The surface covered by this antibody Fv was mostly loops, with a little helix and strand, on the SCP-like extracellular protein from Cyanophyceae. It offered a mixture of aromatic rings, arginines and exposed backbone. Every structure and binding effect we will discuss came from computation, and none from experiment.

Here is the target: MLASHNRYRTELNLPPLRWSDQLAQNAQGWANELAARGGRRLVHSQGTGEGENLWMGTSGYFSYDDMVAGWGDEKRHFRPGTFPNVSTTGNWADVGHYTQIIWRDTTHVGCALSTAGGNDILVCRYSPPGNYYGRRVY

And here is the starting antibody: VH: QVQLVQSGAEVKKPGASVKVSCKASGYTFTYYAIHWVRQAPGQGLEWMGWITPEDGTPNYAQKVQGRVTMTADTSTSTAYMDLRSLRSDDTAVYYCARQNDRYGLSVWGQGTTVTVSS VL: DIVMTQTPLSLSVTPGQPASISCKSSQSVLFYGGRILLYWYLQKPGQPPQLLIYEGSNRFSGVPDRFSGSGSGTDFTLKISRVEAEDVGIYYCMQGLTASMTFGQGTKVEIK

Computed backbone of the complex, before any changes:
């Protein structure tokens, strides 16, 4: 998971993210909560003070690299600049997972997986969080 | 210490323009948006727009669209709000405020009183 | 634009008694990643606004713990557990969800 994130950052000459066990533990807590809710719907946690990317798909069909690529493929719509004016589609939500991965001021990531309802659920947490209005992505 | 210091009070006639300045210090000016918020006498706060100093991109409130220009001079760390075709209902205190990531509008200028009267 | 509706618009409080201010948004202020983009400000007489609460429930640095923010979705509350003389002023909620930020109408808090 860390290496997959850092491939996107390295291609932009950004400092690599470091792994945080605390962020991963926090991510596991939320992944377990989503699993306890049935594992059929992605819902963001609230009020954590951390950035968060969520992924869900058929259990056993996707590697961690596939999951992160689901976020990273948003780069094809990415336009470098100041958030939220960062998507060629006119909607920053179309690139919002990717912009968190490449957010210049983000230094740490931690991720966790859970499985429920026939789905794998990946939660990644980021610190400092990204995607602030009026800030350059990188 | 982050600070925003605004230009002094202005008295204008209807149809004129006013340009208010907001000089920033204590942080990297190009990293954060500057917002403009006004308050008419006895009224609430009204957001007018923001400017991103890095690329000079503004975003304006619909109510003032077409009458306002927001700019930033990175060499002087100063944001400007230029309001044209002034009307009496533009009489207000005009504030600049810096957006700070999770804290929102945490640092405010002292305000600039603009009076529009015939 | 997201409309922010505050109630009451005016509040007279006996010193030492609690006060409660409601803020309702026309739509959820939950942002990407689970951040609640709801803010509370106090404007004391003759001063610029000052931040009290950020992201729904977090006290800003230097804000006394008698101030608390709560709520979720579209319904938010600012509480003052014991109103003091220095708490007089106008309280505003603000949403930061959209690039076009909006404020509530304000709630004037006075000592009676």
């Amino acid at each position: 998971m860390l290496a997959s994130h850092n491939r996107y950052r390295t291609e932009l000459n950004l400092p690599p993210l470091r792994w945080s066990d605390q962020l991963a533990q926090n991510a596991q807590g939320w992944a377990n909560e989503l699993a306890a809710r049935g594992g059929r719907r992605l819902v963001h946690s609230q009020g954590t003070g951390e950035g968060e990317n969520l992924w869900m798909g058929t259990s056993g069909y996707f590697s961690y690299d596939d999951m992160v690529a689901g976020w990273g493929d948003e780069k094809r719509h990415f336009r470098p600049g100041t958030f939220p004016n960062v998507s060629t589609t006119g909607n920053w939500a179309d690139v919002g997972h990717y912009t968190q991965i490449i957010w210049r001021d983000t230094t740490h990531v931690g991720c966790a997986l859970s499985t429920a309802g026939g789905n794998d659920i990946l939660v990644c947490r980021y610190s400092p969080p990204g995607n602030y209005y009026g800030r350059r992505v990188y | 210490q982050v600070q925003l210091v605004q230009s002094g009070a202005e008295v204008k006639k209807p149809g004129a323009s006013v340009k208010v300045s907001c000089k920033a210090s204590g942080y990297t000016f190009t990293y954060y948006a500057i917002h403009w918020v006004r308050q008419a006498p006895g009224q609430g706060l009204e957001w007018m727009g923001w400017i991103t100093p890095e690329d000079g991109t503004p975003n304006y409130a619909q109510k003032v669209q077409g009458r306002v220009t927001m700019t930033a001079d990175t060499s002087t760390s100063t944001a400007y709000m230029d309001l044209r075709s002034l009307r009496s209902d533009d009489t207000a205190v005009y504030y600049c405020a810096r957006q700070n990531d999770r804290y929102g509008l945490s640092v405010w200028g002292q305000g600039t009183t603009v009076t529009v009267s015939s | 634009d997201i409309v922010m509706t505050q109630t009451p618009l005016s509040l007279s409080v006996t010193p030492g008694q609690p006060a409660s201010i409601s803020c309702k948004s026309s739509q959820s202020v939950l942002f990407y990643g689970g951040r609640i983009l709801l803010y509370w400000y106090l404007q004391k007489p003759g001063q610029p606004p000052q931040l009290l609460i950020y992201e729904g429930s977090n006290r800003f640095s230097g804000v006394p713990d008698r101030f608390s923010g709560s709520g979720s979705g579209t319904d938010f509350t600012l509480k003052i557990s014991r109103v003091e003389a220095e708490d007089v002023g106008i309280y505003y909620c603000m949403q930061g969800l959209t690039a076009s930020m909006t404020f509530g109408q304000g709630t004037k808090v006075e000592i009676k």

Numbering runs sequentially along each chain and follows no antibody scheme. Binder residues are labelled heavy-chain or light-chain, and each candidate was compared with the running best it was made from.

The first candidate, light-chain Y32W/I36T, scored level with the starting design, which stayed the running best. The tyrosine had rested against target H44, W92, G96 and H97, with hydrogen bonds to N53 and the E52 backbone. Tryptophan kept the packing without those bonds, while threonine only grazed target Q46, where isoleucine had packed. The ring may have mattered more than the hydroxyl, though two swaps together blur that reading.

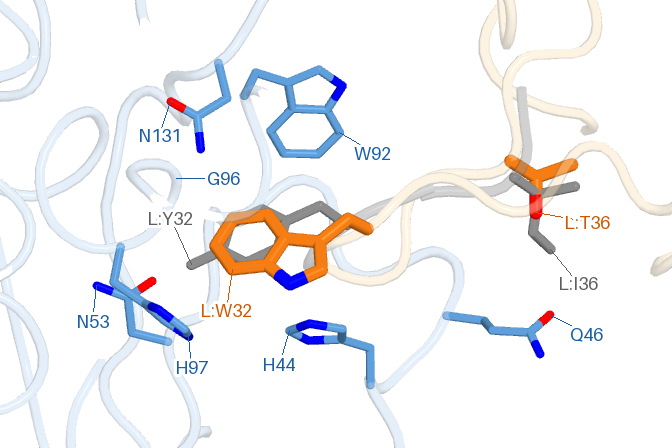
Light-chain Y32W/I36T is shown near target H44, Q46, N53 and W92, with old side chains gray, new ones orange and target residues blue. Each close-up shows one of several predicted models, with close polar atoms joined by dashes; the discussion ignores those that don't recur across predictions.

Light-chain Y32Q ranked lower. Glutamine can make hydrogen bonds, but it has no aromatic face to lay against target H44 and W92. No reliable bound structure emerged, so it is an inference that this site preferred a ring, though one that fits the tolerance of tryptophan.

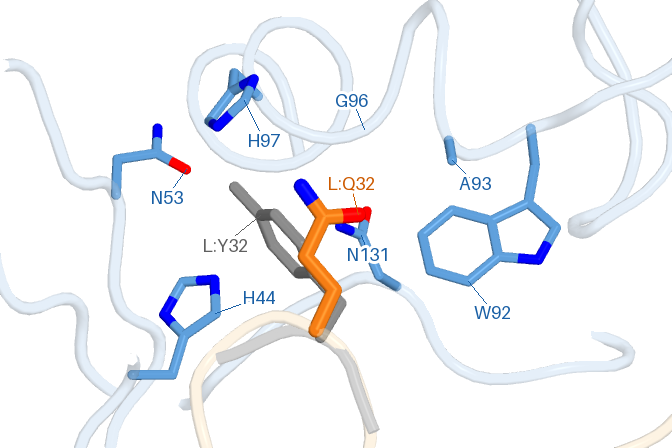
Light-chain Y32Q appears with target H44, N53, W92 and H97.

With light-chain G34Y/R35W, computed binding went down sharply. The glycine had made a backbone-to-backbone hydrogen bond with target G47, and the arginine had lain against target Y132. Two bulky rings may have crowded this close approach, but their placement was uncertain and neither swap can be blamed alone.

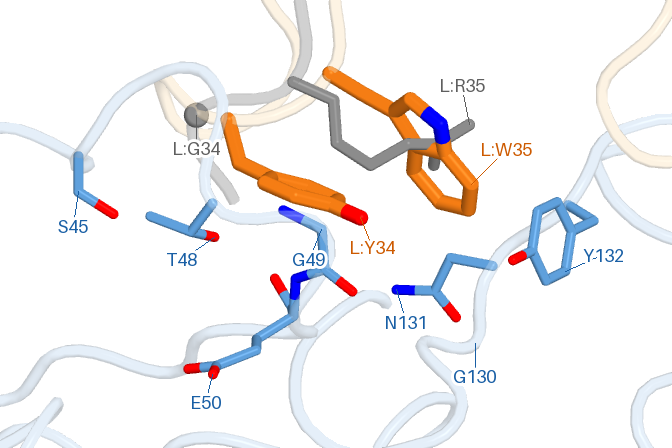
Light-chain G34Y/R35W is drawn beside target S45, G49, N131 and Y132.

Heavy-chain Y32F scored below the running best. In CDR-H1, the tyrosine had leaned on target R135, and the swap removed only its hydroxyl. That group had shown no hydrogen bond to the target, and the new complex was uncertain, so the contacts left the drop unexplained.

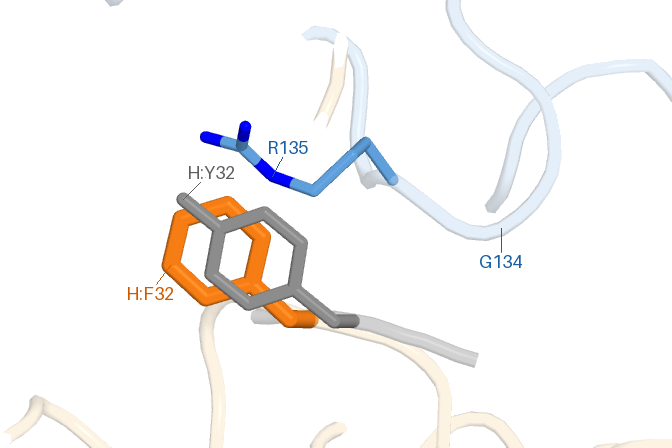
Heavy-chain Y32F is shown with target G134 and R135.

Light-chain F31V was far inferior by the score. This CDR-L1 phenylalanine had sat among the rings of target F83, W92 and Y133. Valine is shorter and branches right beside the backbone, so it may have given up that packing while also constraining the loop. There was no trustworthy structure to check this against.

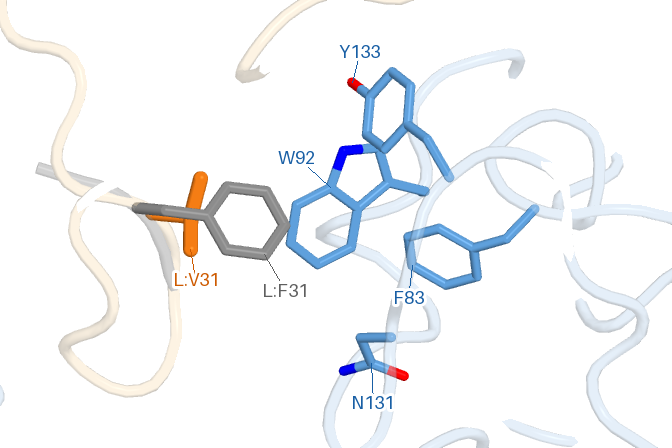
Light-chain F31V appears among target F83, W92, N131 and Y133.

Heavy-chain A33N ranked much lower. The CDR-H1 alanine had just brushed target G134, and the asparagine could not be placed with confidence. A light contact need not mean spare room, and a larger, polar side chain may not have fitted there.

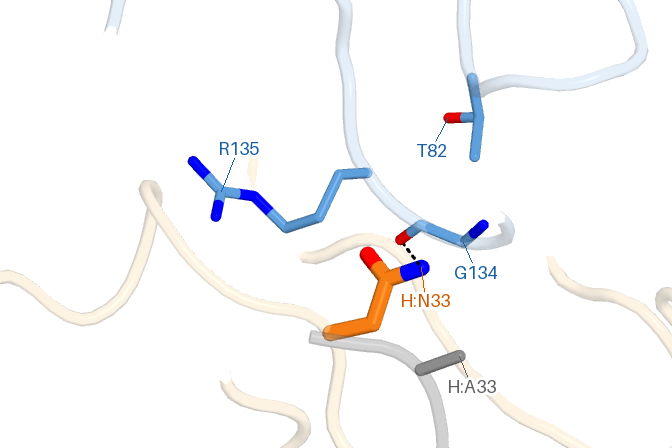
Heavy-chain A33N is drawn with target T82, G134 and R135.

The candidate with heavy-chain W50A/light-chain A99L scored far below the running best. The CDR-H2 tryptophan had covered target P84 and G134, while the CDR-L3 alanine had only skimmed target Y133. Losing a broad ring against proline was a plausible cost, but the added leucine might also have interfered, and the modelled complex was too uncertain to separate them.

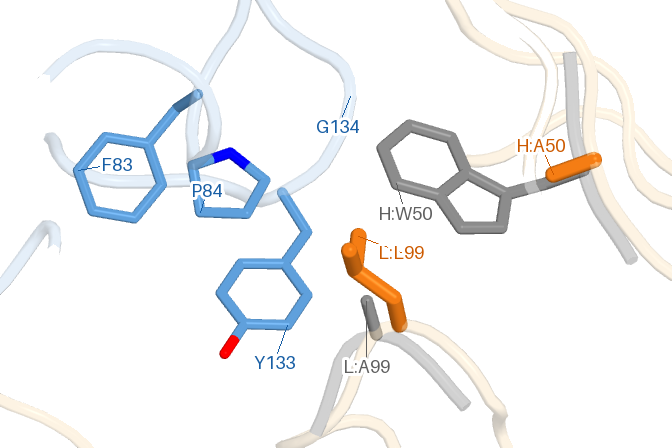
Heavy-chain W50A/light-chain A99L is shown with target F83, P84, Y133 and G134.

Light-chain L97A ranked higher and became the running best. The CDR-L3 leucine had engaged target Y133 through a backbone hydrogen bond, and alanine made only a glancing contact there. Elsewhere, light-chain R35 gained a hydrogen bond to target Y132, heavy-chain Q99 lost its packing against target Y133, and heavy-chain D101 came near the like-charged target D105. These mixed changes gave no clear explanation, although trimming a little-used side chain may have let the loops settle.

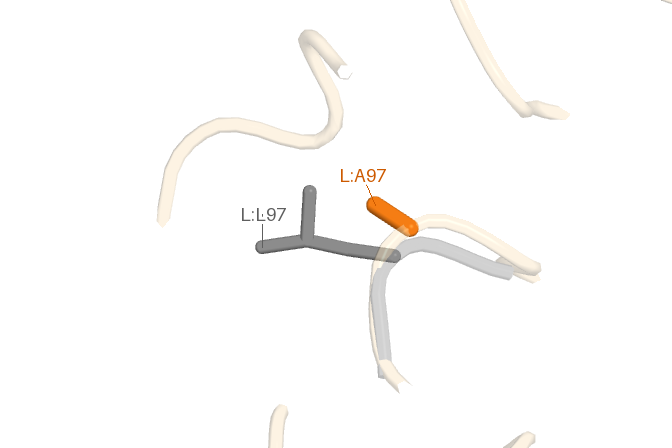
Light-chain L97A is shown with no target residue close enough to be drawn.

Computed binding went steeply down with heavy-chain D101T. The CDR-H3 aspartate had packed against target Y132 and R135 and formed a salt bridge with that arginine. Neutral threonine cannot replace a charge pair, so the bridge was probably worth more than any relief from repulsion by target D105. The candidate yielded no dependable structure.

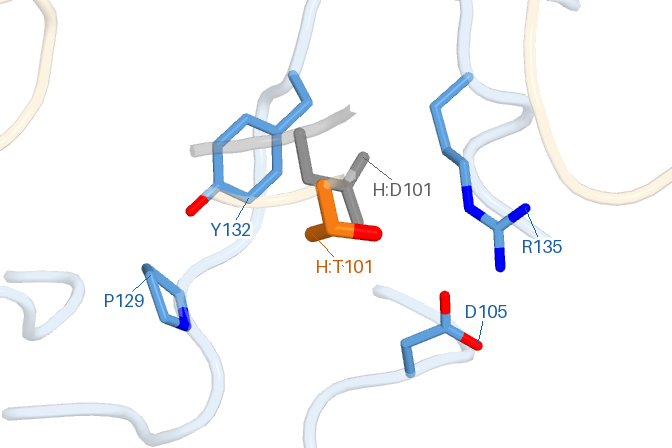
Heavy-chain D101T appears with target D105, P129, Y132 and R135.

Light-chain G34A ranked far lower. It added just a methyl group where the CDR-L1 backbone had bonded to target G47, yet no convincing complex was predicted. Glycine can adopt backbone angles that other residues find costly, and this turn may have relied on that freedom or on its small size.

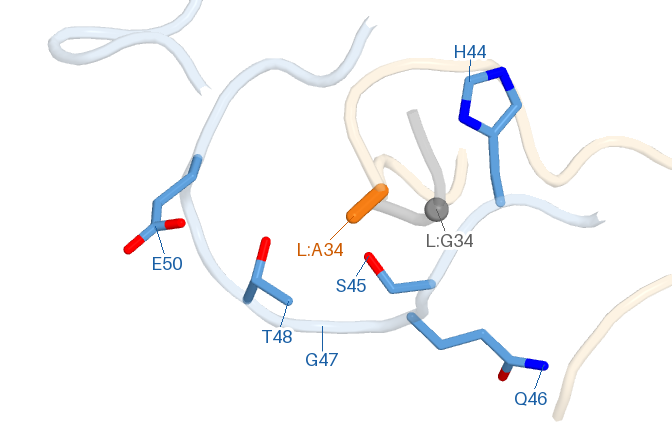
Light-chain G34A is drawn beside target H44, S45, Q46 and G47.

By the score, heavy-chain R102W/light-chain T98W was greatly inferior. The CDR-H3 arginine had rested on target Y132, and the CDR-L3 threonine had hardly met target Y133. Rigid tryptophans may have been too bulky at either position, but with the bound arrangement unresolved, that remained a guess.

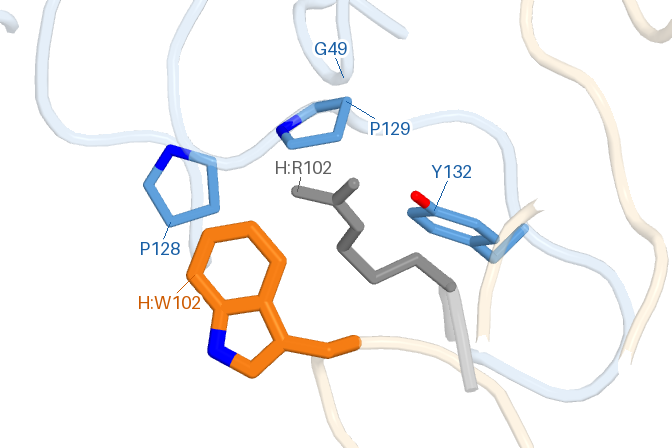
Heavy-chain R102W is shown with target G49, P128, P129 and Y132.

Heavy-chain A33K/D55G scored far below the running best. In that design, the alanine had packed against target G134, while the CDR-H2 aspartate had scarcely reached target T82. Neither replacement could be reliably located. Lysine, like asparagine earlier, may have overfilled the alanine's space, although the new glycine could also have loosened its loop.

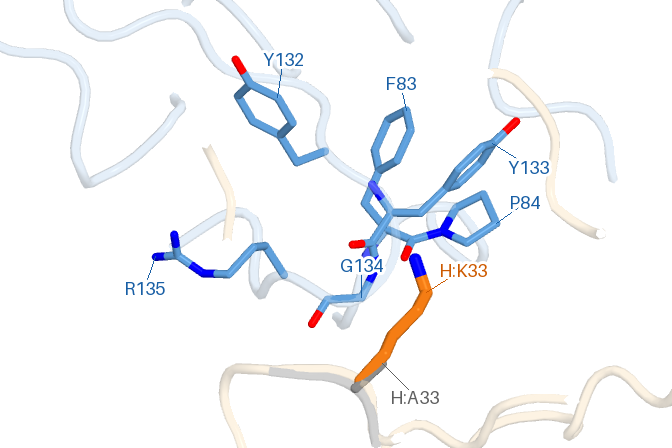
Heavy-chain A33K is laid onto the earlier design's pose, near target Y132, Y133, G134 and R135.

With light-chain G96W, computed binding went up sharply, and this candidate became the running best. The CDR-L3 glycine had made only faint contact with target Y133, whereas tryptophan packed against it. Heavy-chain A33 lost its packing against target G134 along the way. The likely gain was a large ring filling open space beside the target tyrosine. Notice how differently two glycines in the same chain responded to added bulk.

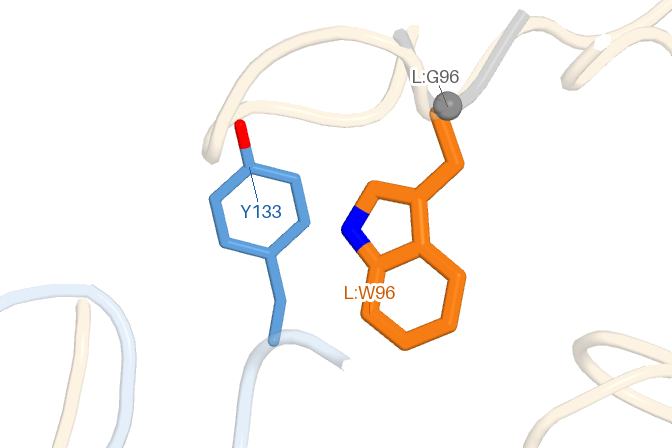
Light-chain G96W appears beside target Y133.

Heavy-chain Y32L/light-chain F31G scored above the running best, and both swaps were carried forward. Leucine packed against target R135, which the tyrosine by then had only grazed. Glycine gave up the phenylalanine's contacts with target W92, N131 and Y133 and made no steady ones itself. Meanwhile, light-chain Y32 gained packing against target G51, and light-chain E55 gained a hydrogen bond to target Y132.

Why had other swaps at both positions ranked lower? Perhaps glycine let CDR-L1 relax where valine could not, and leucine fitted the arginine better than phenylalanine did. Light-chain W96 was also now present to cover target Y133. With a changed background and paired swaps, neither can take the credit alone.

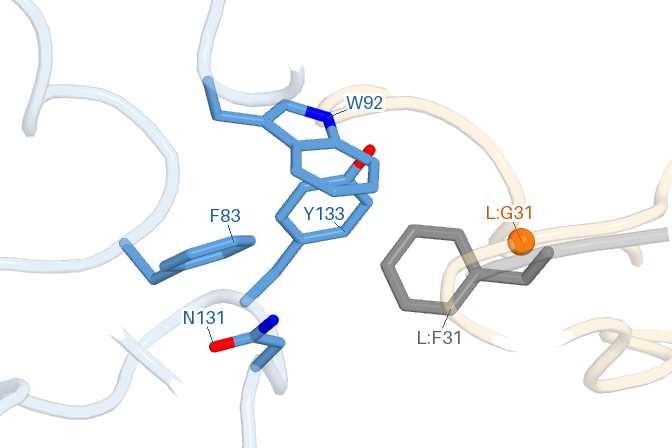
Light-chain F31G is drawn with target F83, W92, N131 and Y133.

Light-chain G34N ranked lower. Asparagine packed against target H44 and Q46 and hydrogen-bonded to the H44 backbone, but the glycine's bond to target G47 disappeared. Light-chain L30 also lost its packing against target Q46, and light-chain R35 its bond to the target N131 backbone. The new contacts seemed to come at the expense of the loop's fit, in keeping with the other replacements of this glycine.

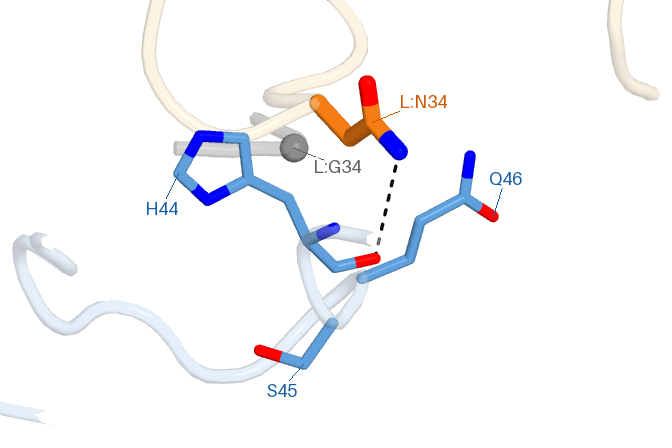
Light-chain G34N is shown beside target H44, S45 and Q46.

Heavy-chain Q99L left computed binding about unchanged and was not kept. The CDR-H3 glutamine had hydrogen-bonded to the backbone of target Y133, which leucine merely brushed. Heavy-chain R102 and light-chain W96 both gained packing against target Y132, which may have offset the lost bond.

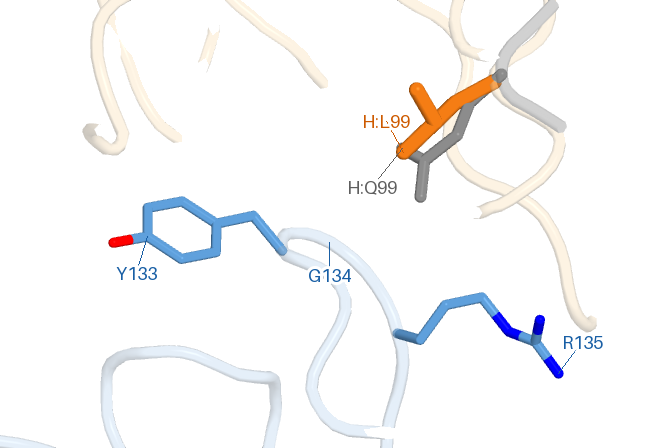
Heavy-chain Q99L appears with target Y133, G134 and R135.

The overall best therefore carried heavy-chain Y32L and light-chain F31G/G96W/L97A. It ranked far higher than the start, and its interface was predicted with confidence.

Here is its sequence: VH: QVQLVQSGAEVKKPGASVKVSCKASGYTFTYLAIHWVRQAPGQGLEWMGWITPEDGTPNYAQKVQGRVTMTADTSTSTAYMDLRSLRSDDTAVYYCARQNDRYGLSVWGQGTTVTVSS VL: DIVMTQTPLSLSVTPGQPASISCKSSQSVLGYGGRILLYWYLQKPGQPPQLLIYEGSNRFSGVPDRFSGSGSGTDFTLKISRVEAEDVGIYYCMQWATASMTFGQGTKVEIK

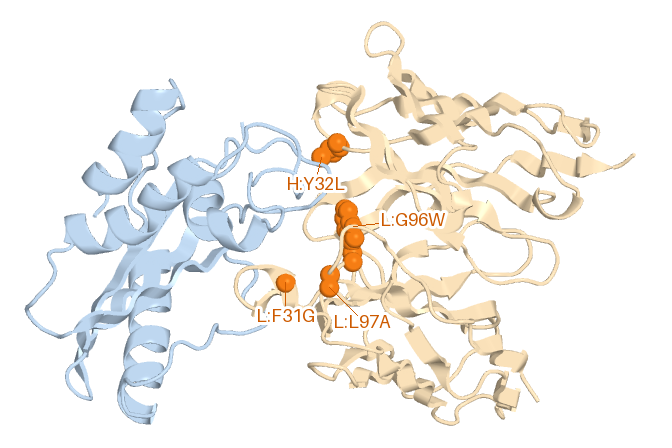
The whole final complex is shown with the target pale blue, the binder pale orange and the side chains that differ from the start as orange spheres.

So what did this target want? The predictions favored a binder that gripped the target loop from Y132 to R136. That meant a large aromatic residue at light-chain 96 against target Y133, an acid at heavy-chain 101 for target R135, and probably the tryptophan at heavy-chain 50 over target P84 and G134. In the best design, heavy-chain E54 and D55 added salt bridges to target R104 and R136, while light-chain R35 and E55 hydrogen-bonded to target Y132. Across the site, the predictions favored an aromatic ring at light-chain 32 beside target W92, and glycine at light-chain 34 against the target G47 backbone.

They also favored alanine at light-chain 97 and, as a pair, leucine at heavy-chain 32 with glycine at light-chain 31. They argued against enlarging heavy-chain A33 or light-chain G34, neutralizing heavy-chain D101, putting valine at light-chain 31, or installing tryptophans together at heavy-chain 102 and light-chain 98. Added bulk raised predicted binding where there appeared to be space beside a target ring, and lowered it where the binder already ran close to the target's backbone.